The target is a DUF4440 domain-containing protein from a Rhodospirillaceae bacterium.

Target sequence: MSERDAVLFCNDAFYAAFAGRDVDAMESLWAKVDDVSVIHPGWEPLFGRDAVIESWVGILSNENSPAIECRAARAVVRGESATVVCFEEIEGNFLVATNLFVKQDGAWRMTHHQAAPTSGRPSPEDQDQPPSIN

Starting nanobody, numbered sequentially along the chain: QVQLQESGGGLVQAGGSLRLSCAASGSVSNIYFRTWYRQAPGKQREWVATMLFDGGTRYASSVEGRFTLSRDNAKNTVYLQMNSLKPEDTAVYYCNLFQGLALYWGQGTQVTVSS

Every structure and binding outcome here comes from computation, and none has been measured.

In the starting binder, F33 of CDR1 rests against the target's strand residues N93 and L95. Does F33K affect binding?

Prediction: It seems to, and binding weakens sharply. The variant has no reliable pose, so its contacts cannot be read. A flexible, charged lysine is probably a poor substitute for a flat ring beside a leucine. The starting design remains the current lead.

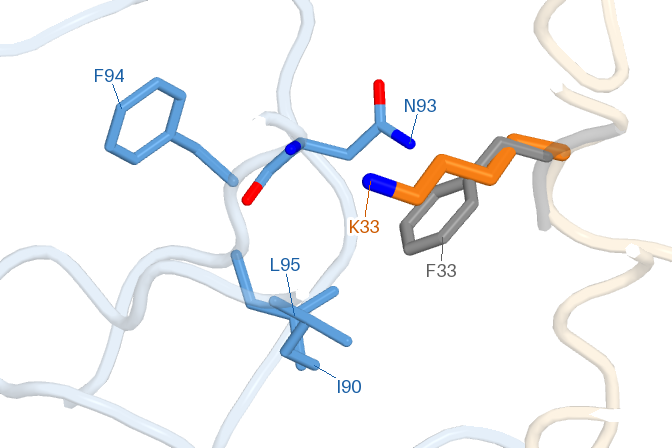
F33K laid onto the starting pose near target I90, N93, F94 and L95, with the old side chain gray, the new one orange and target residues blue. In every panel, a dashed line is a polar contact in that particular model; a bond that most other predictions lack is treated as absent in the text.

The binder's Y104, in CDR3, touches target loop residue N64. How does Y104G compare with the current lead?

Prediction: It probably underperforms. Glycine makes no steady contact, and binder residues A102, W105 and Y32 lose their hold on target N64, E91 and L95, respectively. Losses this widespread suggest that glycine loosens the loop.

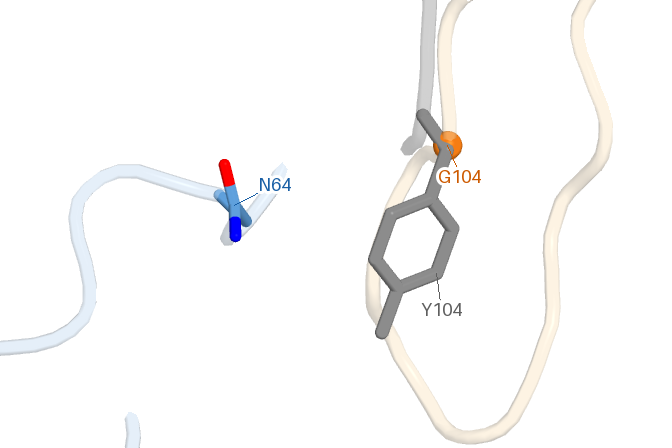
Y104G beside target N64.

In CDR2, the binder's F53 leans on target P117. If we introduce F53V, does binding go down?

Prediction: No, it holds about steady. Valine still reaches the proline, so this contact apparently needs no ring. With no advantage, the mutation is left behind.

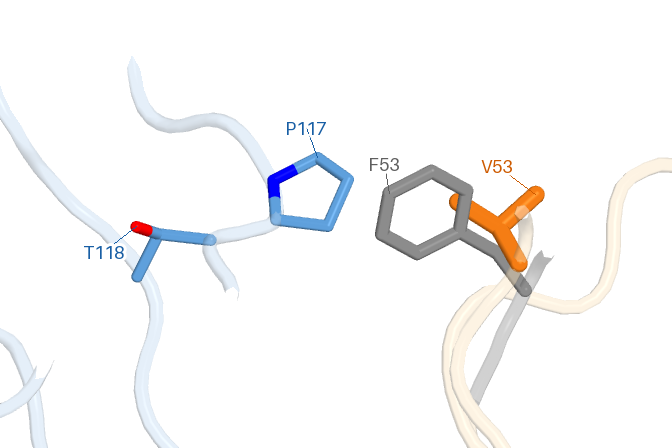
F53V with target P117 and T118.

The binder's F33 still lies against target N93 and L95. Does the next trial, F33L, affect binding?

Prediction: It seems to, and binding weakens. Leucine keeps N93 but loses L95. The binder's Y37 and W47 gain hydrogen bonds to target N93, while its Y32 loses one to G42 and its F98 leaves L95. Hydrophobicity without a broad ring appears insufficient here.

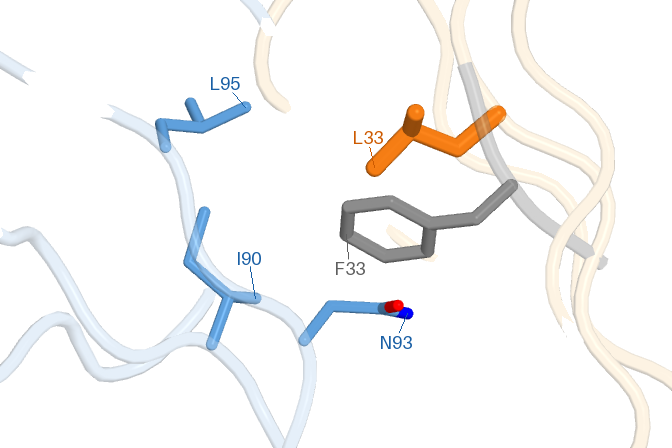
F33L with target I90, N93 and L95.

The binder's L103, in CDR3, shares a backbone hydrogen bond with target N64 and contacts P66 and I90. How does L103Y compare with the current lead?

Prediction: It probably underperforms. Tyrosine retains all this and adds a hydrogen bond to the I90 backbone, while binder residues Y104 and W105 lose contact with target N64 and E91. The ring may be too bulky, and an added hydrogen bond guarantees nothing.

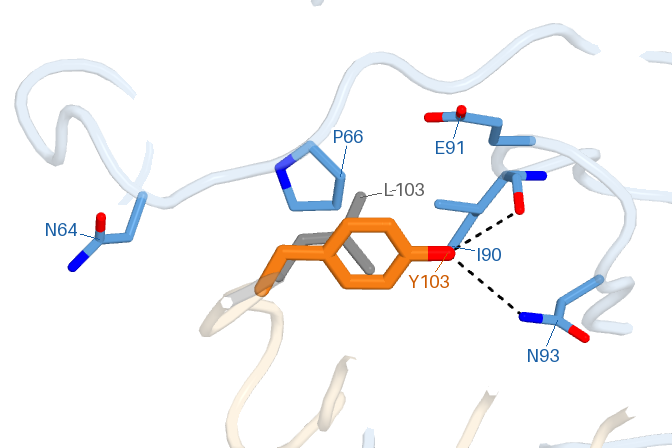
L103Y with target N64, P66, I90, E91 and N93.

In CDR1, the binder's Y32 touches target P41, G42, L95 and P117, and hydrogen-bonds to the G42 backbone. If we introduce Y32I, does binding go down?

Prediction: No, it goes up. Isoleucine contacts just the two prolines, and the binder's N30 takes over the bond to G42. A compact hydrophobic side chain may let the loop settle more comfortably. Y32I joins the current lead.

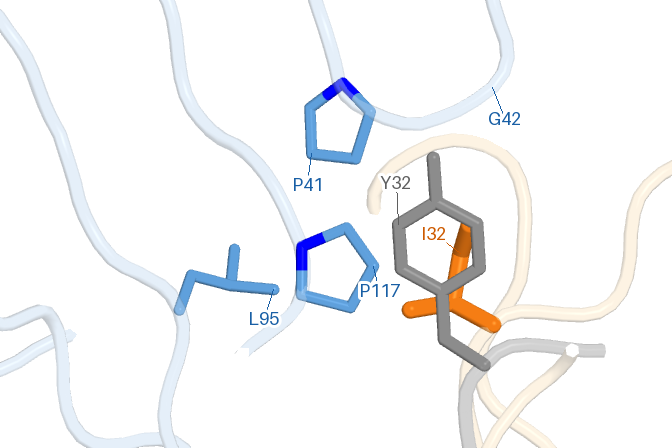
Y32I with target P41, G42, L95 and P117.

The binder's G100, in CDR3, only grazes target P41 and W43. Does G100I affect binding?

Prediction: It seems to, and binding weakens. Isoleucine meets W43, but the binder's N30 loses its bond to target G42 and its L103 leaves I90. A branched side chain may displace neighbors or restrict a turn that glycine allows.

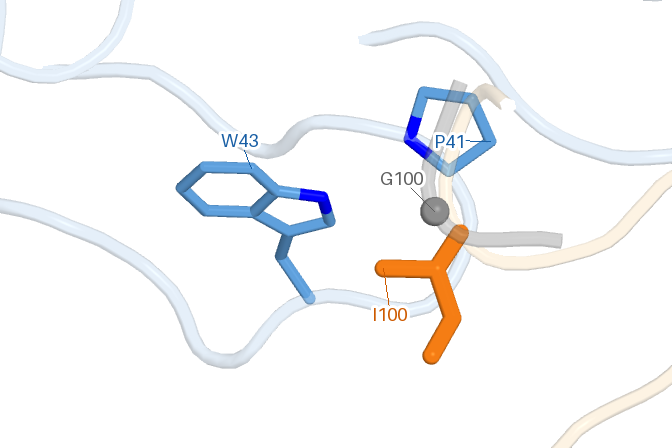
G100I with target P41 and W43.

In the current lead, R58 of CDR2 sits near another positive charge, the target's R121. How does R58N compare?

Prediction: It probably matches the lead. Asparagine removes the charge pairing and touches target S119. Any repulsion was perhaps mild to begin with, and R58 stays.

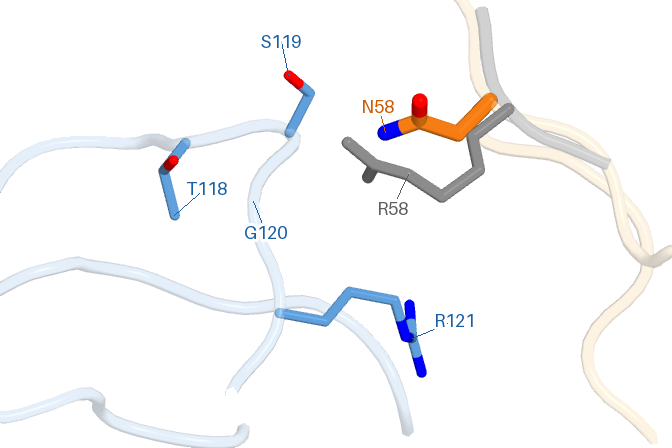
R58N with target T118, S119, G120 and R121.

The binder's L101, in CDR3, nestles against target H40, P41 and I59. If we introduce L101E, does binding go down?

Prediction: No, it holds about steady. Glutamate keeps all these partners, while the binder's F33 shifts from target L95 to I90. Glutamate's methylene groups may supply the contact while its charge stays exposed to water. The lead is unchanged.

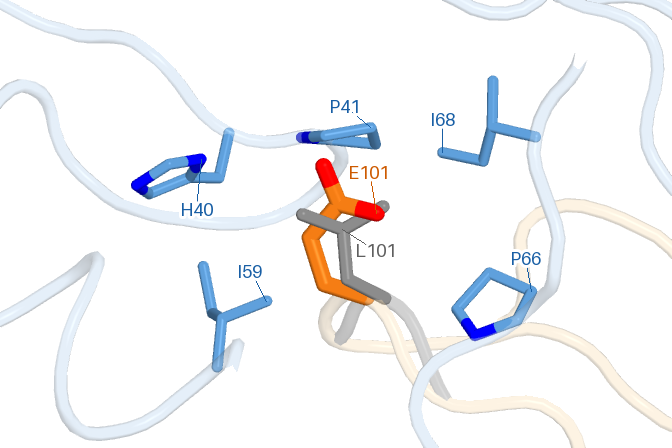
L101E with target H40, P41, I59, P66 and I68.

In the current lead, F33 touches target N93, F94, L95 and P117. Does F33R affect binding?

Prediction: It seems to, and binding weakens. Arginine keeps N93 and hydrogen-bonds to the F94 backbone, but gives up L95 and P117. The binder's F98 also loses target P66. Polar bonds apparently cannot replace an aromatic face.

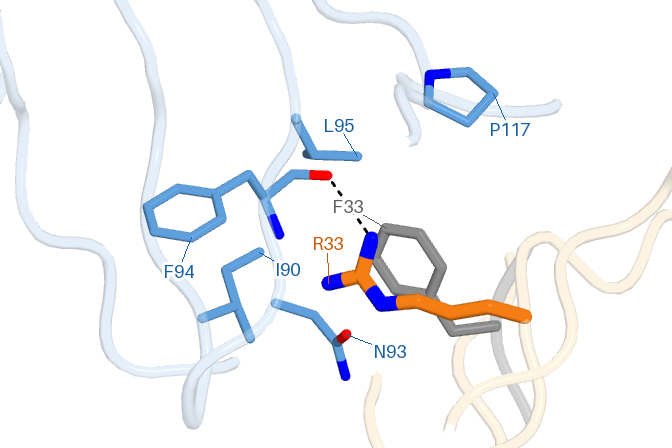
F33R with target I90, N93, F94, L95 and P117.

The binder's L103 still contacts target P66 and I90, its backbone bonded to N64. How does L103N compare with the current lead?

Prediction: It probably matches it, so leucine stays. Only the backbone bond survives here, while binder residues W47 and R58 gain contacts with target G92 that may compensate. Y104 and W105 of the binder lose the same contacts as with L103Y, so those losses alone cannot explain the earlier trial.

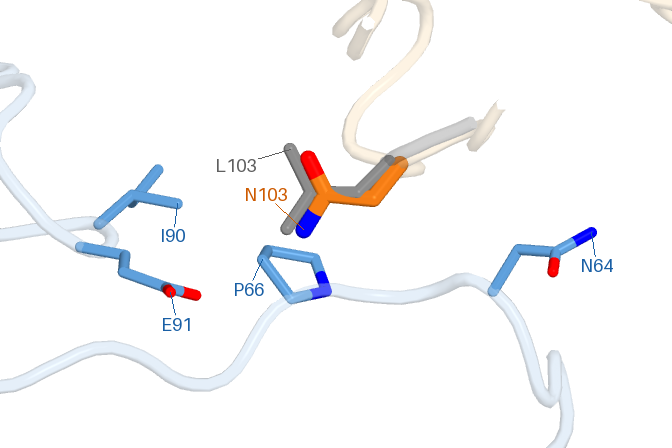
L103N with target N64, P66, I90 and E91.

Consider again the binder's F33, set against target N93, F94, L95 and P117. If we introduce F33I, does binding go down?

Prediction: Yes, it drops sharply. Isoleucine retains N93 and P117 but loses F94 and L95, and the binder's Y37 no longer rests against target E91. A short, branched side chain probably covers too little of the strand, though the contacts do not explain why it fares so much worse than leucine.

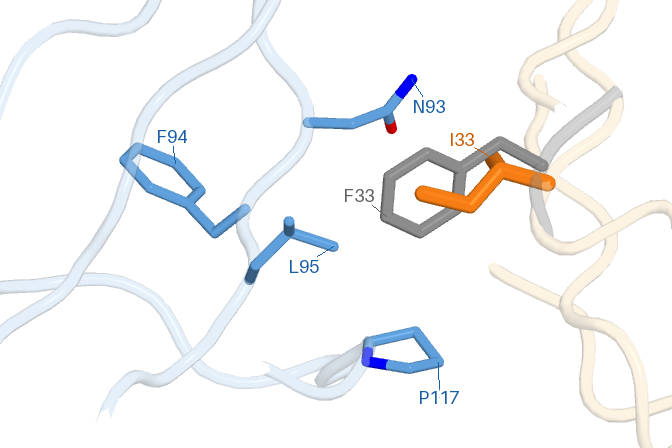
F33I with target N93, F94, L95 and P117.

Starting from that same F33 and its target partners N93, F94, L95 and P117, does F33W affect binding?

Prediction: It seems to, and binding improves. Tryptophan keeps N93, F94 and L95 and trades P117 for I90. Its larger ring system plausibly covers this surface better, consistent with every nonaromatic replacement falling short. The current lead becomes Y32I+F33W.

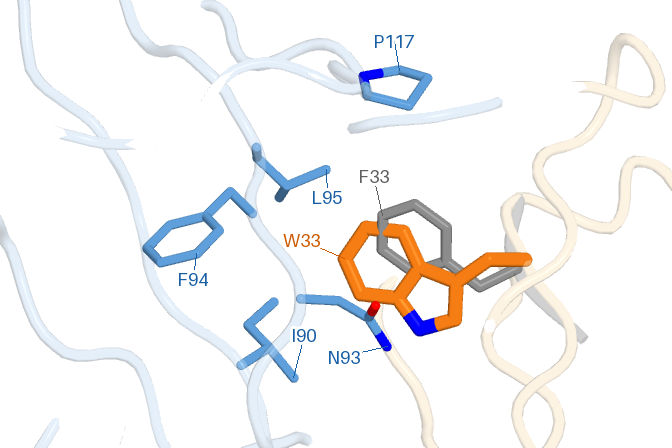
F33W with target I90, N93, F94, L95 and P117.

The binder's T35, in CDR1, hydrogen-bonds to target N93. How does T35Q compare with the current lead?

Prediction: It probably underperforms. Glutamine bonds to the target's E91 backbone instead, and the binder's Y37 loses its own bond to that backbone, bonding to the side chain. The binder's W33 loses target F94 and L95. Despite new contacts elsewhere, the longer side chain seems to push this patch out of alignment.

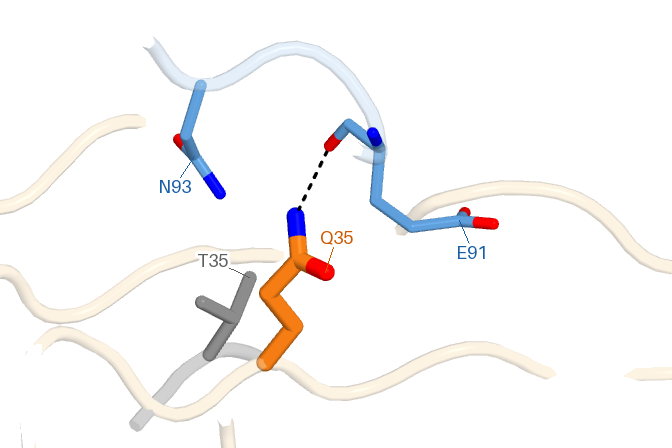
T35Q with target E91 and N93.

The binder's L101 still meets target H40, P41 and I59. If we introduce L101M, does binding go down?

Prediction: No, it goes up. Methionine keeps these contacts and extends to target F18 and P66, although the binder's Y104 leaves N64. A long, flexible, nonpolar chain likely fills space that neither leucine nor glutamate uses. L101M joins the current lead.

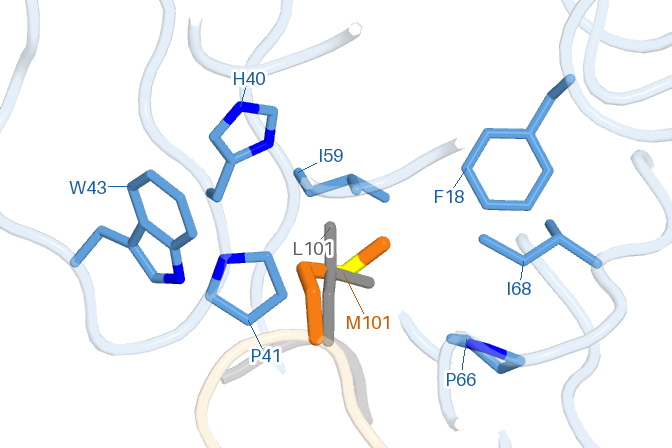
L101M with target F18, H40, P41, W43, I59, P66 and I68.

The binder's F53 remains against target P117. Does F53Y affect binding?

Prediction: It doesn't appear to. Tyrosine touches the same proline and its hydroxyl finds no target partner. As with valine, a nonpolar surface seems to be enough, and F53 stays.

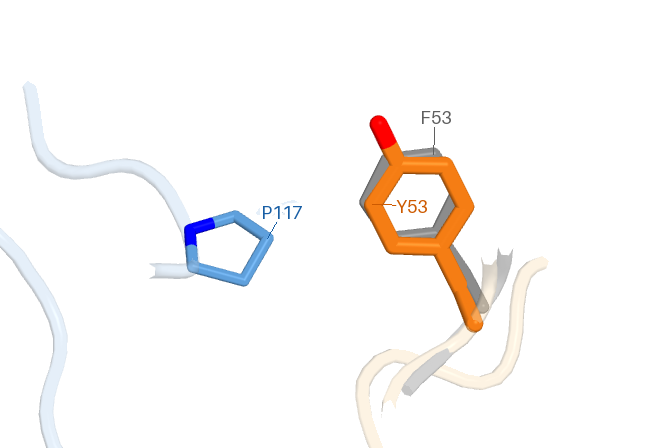
F53Y beside target P117.

The best design overall is Y32I+F33W+L101M, which has a confidently modelled interface and is predicted to bind far better than the starting nanobody.

Final sequence: QVQLQESGGGLVQAGGSLRLSCAASGSVSNIIWRTWYRQAPGKQREWVATMLFDGGTRYASSVEGRFTLSRDNAKNTVYLQMNSLKPEDTAVYYCNLFQGMALYWGQGTQVTVSS

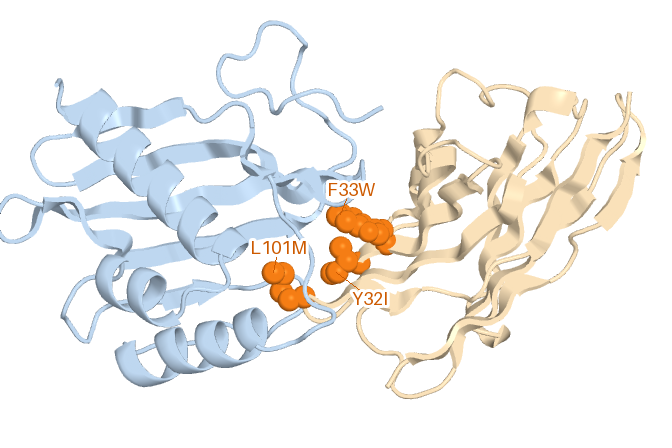
The final complex, with the target pale blue, the binder pale orange and the side chains that differ from the start as orange spheres.

So what does this target want from a binder? The predictions favor a large aromatic at binder position 33, covering target I90, N93, F94 and L95. They favor a compact hydrophobic residue at 32, against target P41 and P117, and a long, flexible, nonpolar one at 101, reaching target F18 and P66. The short, polar T35 suits target N93.

Around these, the modelled interface relies on binder Y37 and R45 hydrogen-bonding and salt-bridging, respectively, to target E91, on T50 bonding to N93, on F98 contacting P66, I90 and L95, and on the backbone of 103 bonding to N64. These contacts went untested by direct substitution.

Binder positions 53 and 58 tolerate the replacements tried. The predictions argue against charged or aliphatic side chains at 33, added bulk at 35, 100 or 103, and glycine at 104.